An exposed β-strand poses an awkward chemical problem for a binder. Its backbone offers hydrogen bonds to any strand that lines up beside it, so recognition also has to draw on the side chains, and at this site they mix positive and negative charges with small nonpolar patches. The target was ribosome hibernation promoting factor from Gemmatimonadota, and the binder was an 89-residue minibinder. Everything said here about structures and binding was computed rather than measured.

Target sequence: MRISMTARHFELSDTLRRHVENRLAGLDKYHQRATRVEVTLTDEKREKRVEAHAFVDGDHDIHAEASASDFRTAVNRLSEKLGRQMKRRRDRRVNHKAPRLNEQIPTQEGVEGSES

Starting binder: GSSELNVKIKVWIEPDGSLVVRIRDLKGRFFLHIFKDKDDDSKLTEEDLREIRERARREVLELAGKSGDEIARKVEEEIKRKVEELLRR

The two are predicted to dock like this:
Amino acid sequence: MRISMTARHFELSDTLRRHVENRLAGLDKYHQRATRVEVTLTDEKREKRVEAHAFVDGDHDIHAEASASDFRTAVNRLSEKLGRQMKRRRDRRVNHKAPRLNEQIPTQEGVEGSES
Amino acid sequence: GSSELNVKIKVWIEPDGSLVVRIRDLKGRFFLHIFKDKDDDSKLTEEDLREIRERARREVLELAGKSGDEIARKVEEEIKRKVEELLRR
Repeated sequence: MRISMTARHFELSDTLRRHVENRLAGLDKYHQRATRVEVTLTDEKREKRVEAHAFVDGDHDIHAEASASDFRTAVNRLSEKLGRQMKRRRDRRVNHKAPRLNEQIPTQEGVEGSES
Repeated sequence: GSSELNVKIKVWIEPDGSLVVRIRDLKGRFFLHIFKDKDDDSKLTEEDLREIRERARREVLELAGKSGDEIARKVEEEIKRKVEELLRR
């Protein structure tokens, strides 16, 4: 997964950049086929805004946005939102593929061995 | 024509191999700090280089307001020149 970051109206510190990288790396556990993630961080007067656009191979993009009084908190919220969407998409992908109904029925191979 | 490019652009590679572009508008309309991670172990690809230029152009076009198209194109060209110089080594 490739990560790019764009900071608007402020200089992106090494500490904040590493925080973004660490939180996004934690999303690999959902095994989505995100090929790259574009992160945009904007320093606005009363809030810190973060936005992510994850490009998924062979599927629709995933988009999330969060705001907070500081960037570290905003990035935490963004990561959580991305994680929920990736998990939900993983779950739907398994369910969305053409399921084989006979897979449900023939799981009764122990039927001939009638024990309680 | 001969419009003034009122931006300062710096391009470098971080110790971790990330390509970095910093763009400061001298008129104060925007300041951009763009990081692009490499595609694999310690190697930037041509696609990575194109993506950071295109991102910079897109951001400048959006944030520069009037005359943004001309500024954005010149910024893209200058980034390309600086990246080529940087990678000649």

In the starting model, the binder's third strand paired with the target, with backbone hydrogen bonds joining binder Phe31, His33, Phe35 and Asp37 to target His9, Ala7, Met5 and Ile3, respectively. The binder's first helix added salt bridges to target Arg2, Arg8 and Glu38. Each candidate was made from the best design so far and compared with it, and its mutations were carried forward only if it became the new best.

The first candidate, H33M in the middle of the pairing strand, scored far below the starting design. Besides pairing with target Ala7, histidine had rested against Glu11 and Leu12 and hydrogen-bonded to the Leu12 backbone. Methionine kept none of this and lay against target Thr6 instead. Its side chain cannot donate a hydrogen bond, which may have left the strand less well anchored.

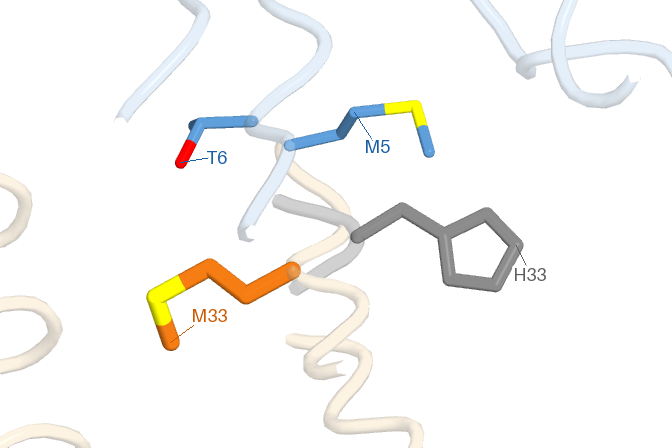
H33M near target Met5 and Thr6, with the old binder laid onto the new pose; close-ups show the old side chain in gray, the new one in orange and target residues in blue. These views use one predicted model apiece and draw its polar contacts as dashes; the text counts only contacts that most of the models share.

Next came I34T/D37Y/E47D/E51T, spread over the pairing strand and first helix, and predicted affinity fell steeply. Binder Ile34 had touched target Thr6, Asp37 had paired with Ile3, and both glutamates had formed salt bridges with target Arg2. The mutant could not be placed reliably on the target, so its contacts were unknown and no single mutation could be blamed.

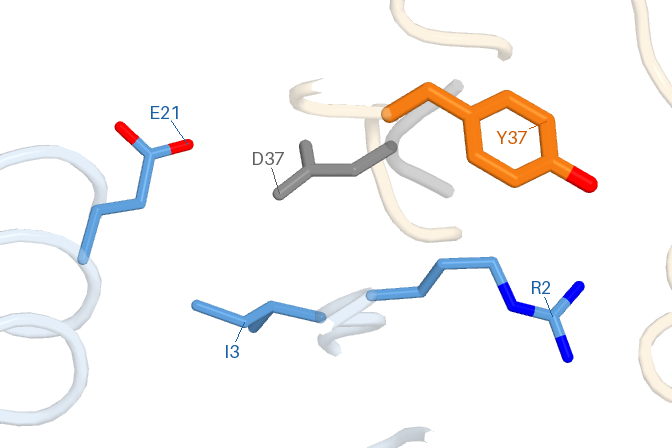
D37Y with target Arg2, Ile3 and Glu21, the candidate superimposed on the earlier design's pose.

S18R/D37Q/E51H/R58Y also scored far below the start. Arg18, on the binder's second strand, formed a salt bridge with target Glu21 but came close to the like-charged Arg17, which lost its bridge to binder Asp16. Gln37 preserved the pairing with target Ile3. On the helix, His51 traded a bridge to target Arg2 for hydrogen bonds to Arg36 and Glu38, while Tyr58 gave up a bridge to Glu38. The new polar contacts apparently did not repay those they displaced.

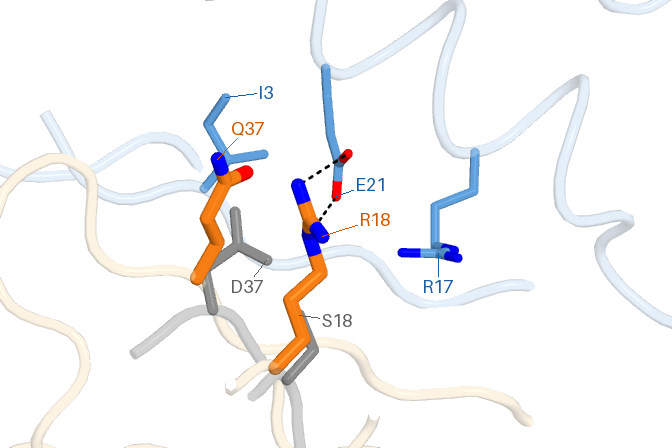
D37Q and S18R beside target Ile3, Arg17 and Glu21.

With F30M, near the beginning of the pairing strand, predicted affinity fell. Phenylalanine had only grazed target His9, and methionine found no lasting partner. Elsewhere, binder Arg58 lost its salt bridge to target Glu38, but the contacts at position 30 itself did little to explain the result.

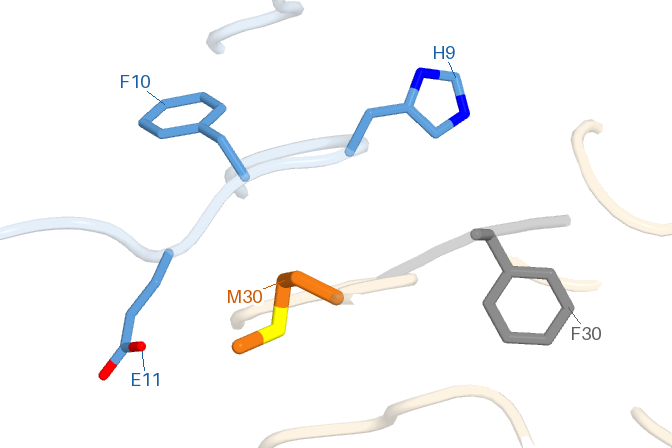
F30M near target His9, Phe10 and Glu11, with the old binder laid onto the new pose.

F31K/L32Y/K36S/K38W, in the pairing strand and the loop after it, brought a large fall in predicted affinity. Binder Phe31 had nestled against target His9, Phe10 and Glu11, and Leu32 against Arg8. Lys36 had sat near target Arg2, while Lys38 had no steady partner. No dependable arrangement of the complex emerged. Replacing a well-packed ring with a flexible, charged chain was one plausible cost among several.

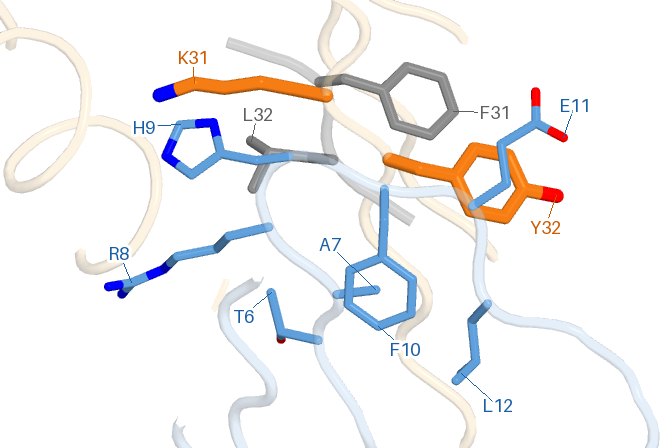
F31K and L32Y alongside the target stretch from Thr6 to Leu12.

K36Q, a single mutation in the pairing strand, scored above the start and became the best design so far. Lysine had held a positive charge near target Arg2, whereas neutral glutamine merely brushed Arg2, Ile3 and Ser4. The helix also gained contacts: binder Glu51 met target Arg36, and binder Arg55 hydrogen-bonded to Ser4 and leaned on Glu38. Since glutamine touched so little, the benefit probably came from removing a charge and letting nearby residues settle.

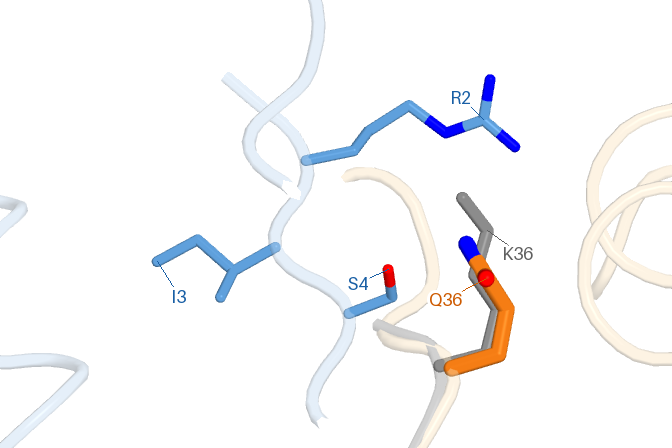
K36Q next to target Arg2, Ile3 and Ser4.

H33M was then tried on the design carrying Gln36, and it scored below that design. This time methionine retained the backbone bond to target Ala7 and the contact with Glu11, but it neither touched Leu12 nor hydrogen-bonded to its backbone. Both methionine candidates lost these Leu12 interactions, which suggests that they were part of histidine's value.

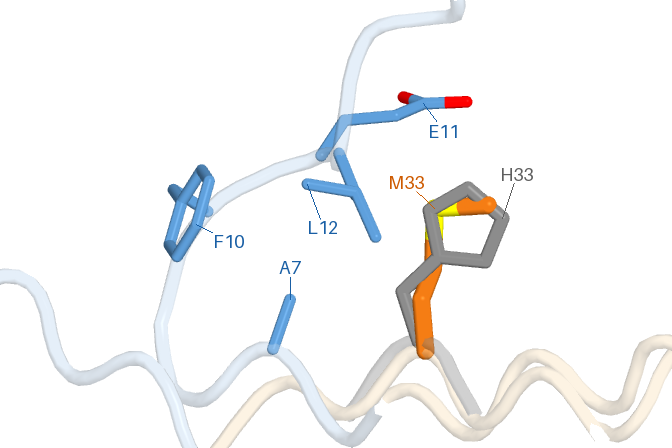
H33M with target Ala7, Phe10, Glu11 and Leu12.

Predicted affinity fell sharply when the neighboring strand position received L32V. Leucine had reached target Arg8, but the shorter valine only skimmed Thr6 and Ala7. Binder Phe35 shifted from target Leu12 to Met5, His33 lost contact with Glu11, and Ser18 lost a hydrogen bond to Arg17. Valine generally suits β-strands, but reach seemed to matter more here.

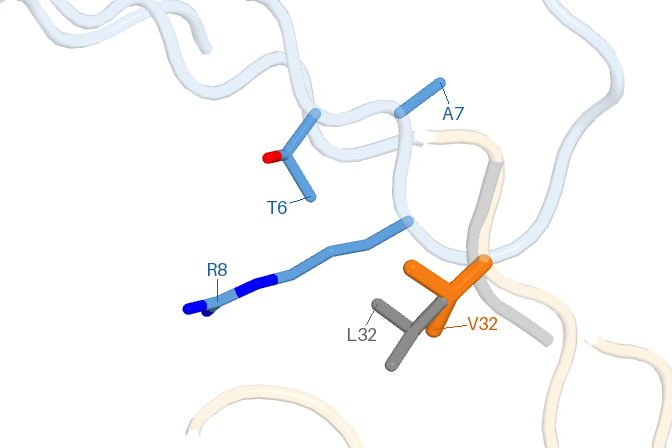
L32V beside target Thr6, Ala7 and Arg8.

L32R/D37V/E51I/L63F changed both strand and helix, and predicted affinity rose. Arg32 lay against target Arg8 despite their like charges, consistent with a need for length at this position. Val37 kept the pairing with target Ile3 and rested against Glu21, where aspartate had put one negative charge near another. Ile51 stayed against target Arg36 without the former salt bridges to Arg2 and Arg36, and Phe63 lost leucine's contact with Arg8. Relief of repulsion near Glu21 may have helped, although no mutation was tested alone. All four joined Gln36 in the best design so far.

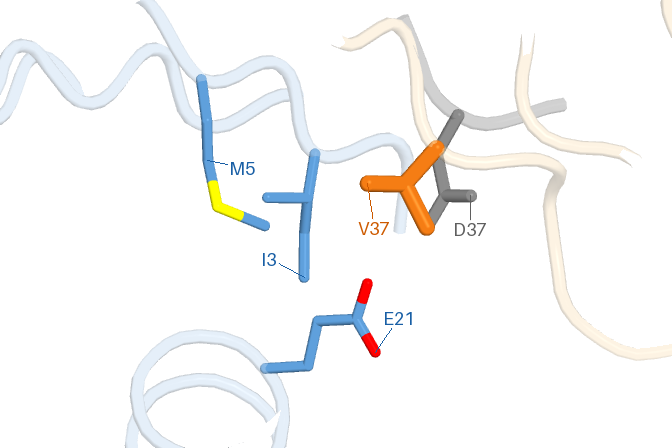
D37V among target Ile3, Met5 and Glu21.

Q36D, in the pairing strand, scored far below this new best. Aspartate turned glutamine's light touch into a salt bridge with target Arg2, but binder Lys38 now approached that same arginine, and binder Arg55 no longer pressed against target Thr6. With both lysine and aspartate scoring below glutamine, position 36 appeared to prefer a neutral side chain. A new salt bridge has to be weighed together with the rearrangements around it.

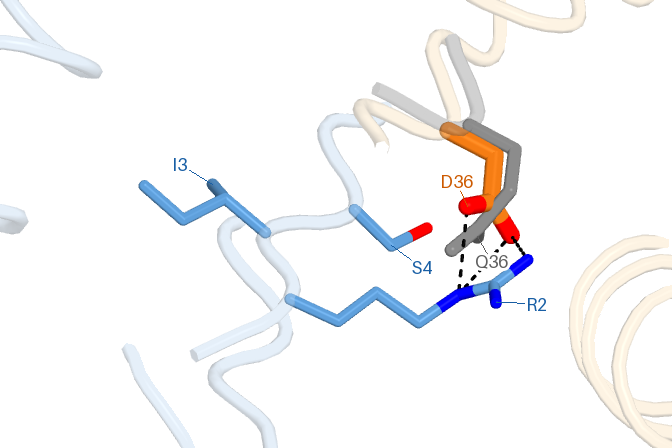
Q36D next to target Arg2, Ile3 and Ser4.

For E14Q/D16V/E47D/E59I, predicted affinity fell a long way. Glu14, on the binder's first strand, had been near the like-charged target Asp14, and the loop residue Asp16 had bridged to target Arg17. On the helix, Glu47 had touched target Arg2, while Glu59 had met Thr6 and bridged to Arg8. The candidate's placement was too uncertain to interpret, though removing acidic partners of target arginines was a likely cost.

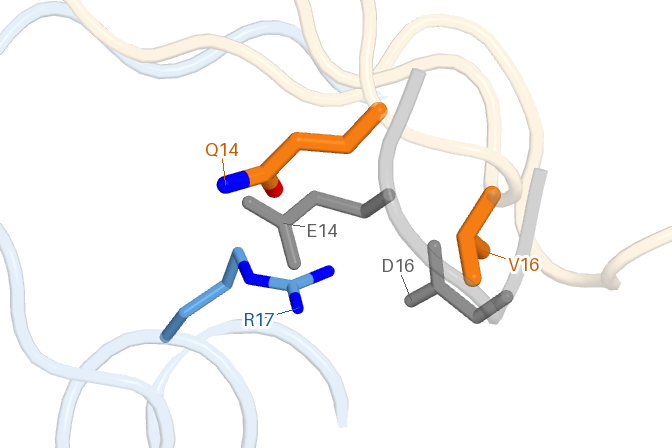
E14Q and D16V near target Arg17, the candidate superimposed on the earlier design's pose.

F31L/F35M/V37L/T45R scored about level with the best design so far and was not kept. All three new strand residues preserved their backbone pairing. Leu31 covered target His9, Phe10 and Glu11 as phenylalanine had, Met35 kept Arg17 but lost Leu12, and Leu37 additionally reached Met5. In the binder's loop, Arg45 brought a like charge near target Arg2. Binder Arg24 gained a salt bridge to target Glu11, while Arg58 lost its own to Glu38. The strand seemed to tolerate other sizable nonpolar side chains, although gains and losses may have canceled.

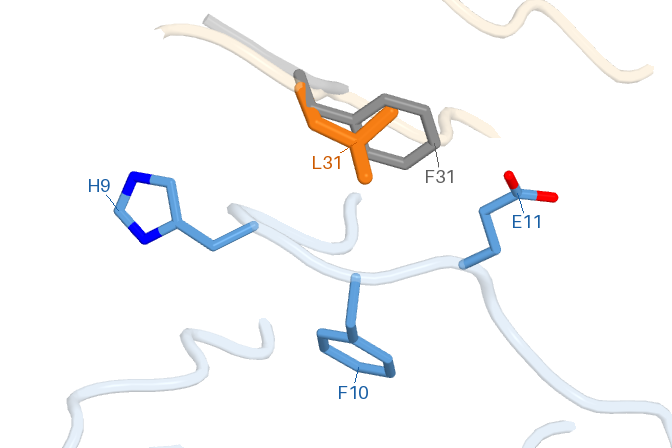
F31L with target His9, Phe10 and Glu11.

The loop mutation D16E left predicted affinity essentially unchanged and was also set aside. Glutamate maintained the salt bridge to target Arg17 and no longer sat close to Glu21. Either acid appeared able to serve the arginine.

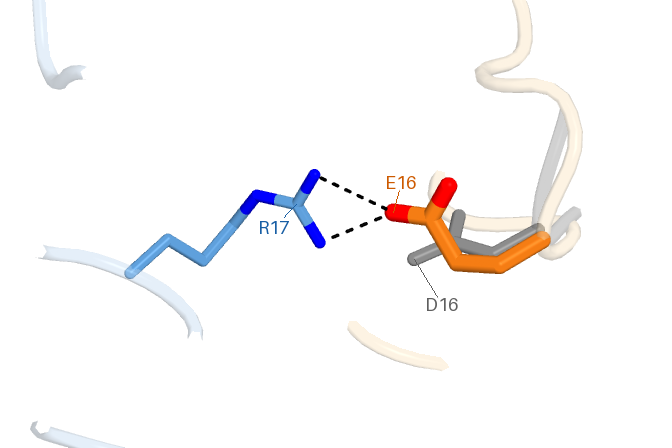
D16E beside target Arg17.

F31V, on the pairing strand, scored below the best design so far. Valine held the backbone hydrogen bond to target His9 but lost the packing against His9, Phe10 and Glu11. Leucine had preserved that packing, so the position probably needed enough nonpolar bulk to reach the target, whether aromatic or not.

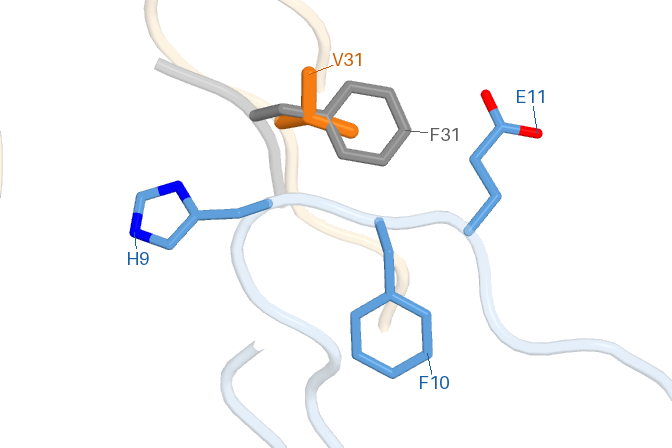
F31V with target His9, Phe10 and Glu11.

A steep fall in predicted affinity followed E14L/R32H/I34K/E59Q. Before these mutations, binder Glu14 had been near target Asp14, Arg32 had lain along Arg8, Ile34 had touched Thr6, and Glu59 had engaged both Thr6 and Arg8. The prediction gave no trustworthy binding geometry afterward. Three of the mutations converged on the same small patch of the target, which may have disrupted it, but their effects could not be separated.

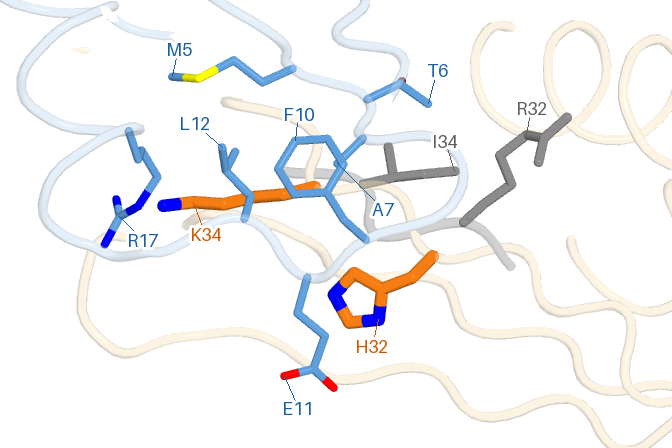
R32H and I34K with target Met5, Thr6, Ala7, Phe10, Glu11, Leu12 and Arg17, the candidate superimposed on the earlier design's pose.

H33Y/R55K/R58V/E59Q, with one mutation in the strand and three in the helix, scored far below the best design so far. Tyr33 lost histidine's interactions and only grazed target Met5 and Thr6, while binder Phe31 came away from His9 and Ile34 from Thr6. Lys55 kept a salt bridge to target Glu38 but lacked arginine's hydrogen bonds to Thr6 and Thr40. Val58 and Gln59 gave up the bridges to target Glu38 and Arg8, respectively. A new bridge from binder Glu14 to target Arg17 apparently could not offset losses along both strand and helix.

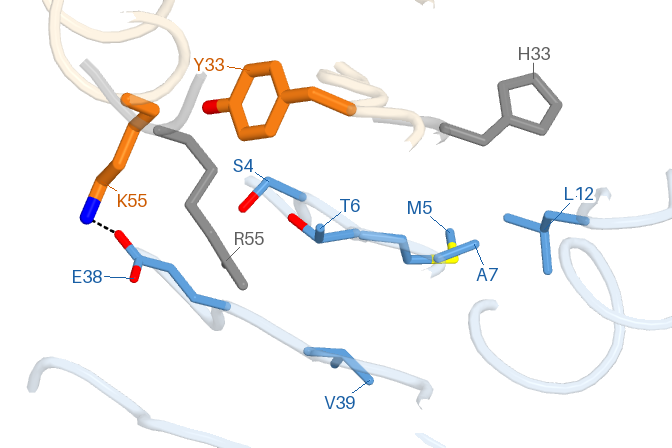
R55K and H33Y with target Ser4 to Ala7, Leu12, Glu38 and Val39.

With F35W/D39L/D48N/R55Y, predicted affinity again fell heavily. On the strand, binder Phe35 had fitted against target Leu12 and Arg17, and in the following loop Asp39 had brushed Met1. On the helix, Asp48 had bridged to target Arg2, and Arg55 had linked Thr6, Thr40 and Glu38. The complex could not be modelled with confidence. Tryptophan's bulk and the loss of the helix's charged groups were both possible causes.

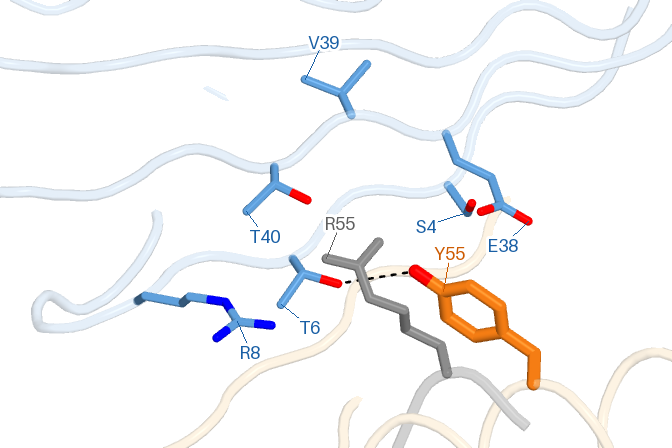
R55Y with target Ser4, Thr6, Arg8, Glu38, Val39 and Thr40, the candidate superimposed on the earlier design's pose.

The helix mutation E59I, made alone, scored far below the best design so far. Glutamate had rested on target Thr6 and formed a salt bridge with Arg8, and with isoleucine the binder had no reliable position on the target. One substitution was thus enough for a large loss, plausibly because a branched, nonpolar side chain cannot balance Arg8's charge, especially with binder Arg32 nearby. Losing Glu59 may also have hurt the earlier combinations that replaced it.

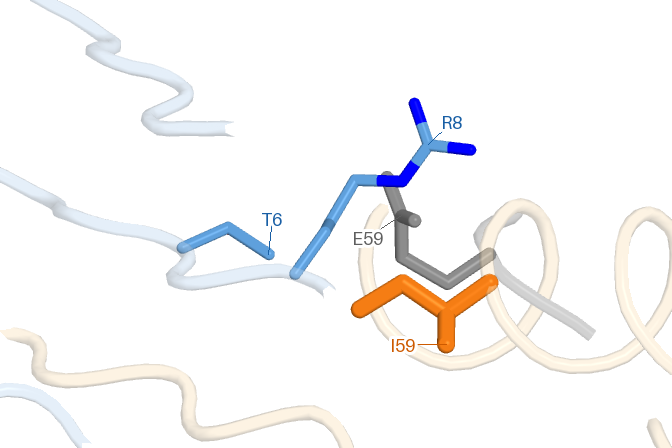
E59I beside target Thr6 and Arg8.

The best design overall was L32R/K36Q/D37V/E51I/L63F. It scored above the starting design, and its interface was predicted with confidence.

Final binder: GSSELNVKIKVWIEPDGSLVVRIRDLKGRFFRHIFQVKDDDSKLTEEDLRIIRERARREVLEFAGKSGDEIARKVEEEIKRKVEELLRR

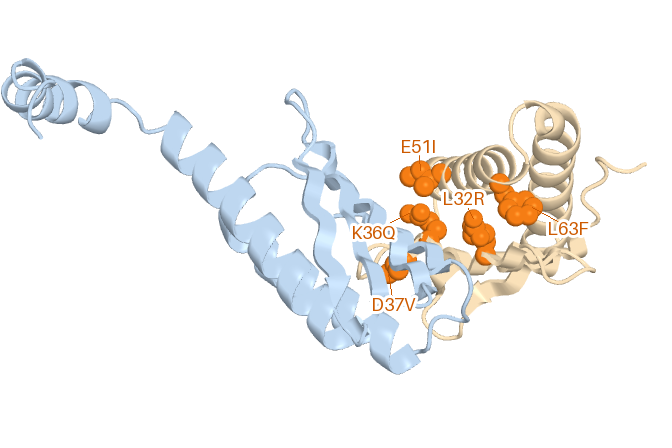
The whole final complex, with the target in pale blue, the binder in pale orange and the side chains that differ from the start as orange spheres.

Against this target, the predictions favored a binder strand that paired through positions 31, 33, 35 and 37 with target His9, Ala7, Met5 and Ile3. The preferred side chains were a sizable nonpolar one at 31 and histidine at 33, where it could hydrogen-bond to the backbone of target Leu12. Nonpolar residues also served at 34, 35 and 37, although those positions were changed only in combinations. Position 32 did best with a side chain long enough to reach target Arg8, and position 36 with neutral glutamine.

Around the strand, the predictions most clearly favored glutamate at 59, facing target Arg8. The best design also kept binder Asp16, Asp48 and Glu62 opposite target Arg17, Arg2 and Arg8, respectively, and binder Arg55 and Arg58 opposite Glu38. The changes to avoid were shortening 31 or 32 to valine, replacing His33, putting methionine at 30, placing lysine or aspartate at 36, and removing the acid at 59. An added salt bridge did not by itself ensure higher predicted affinity.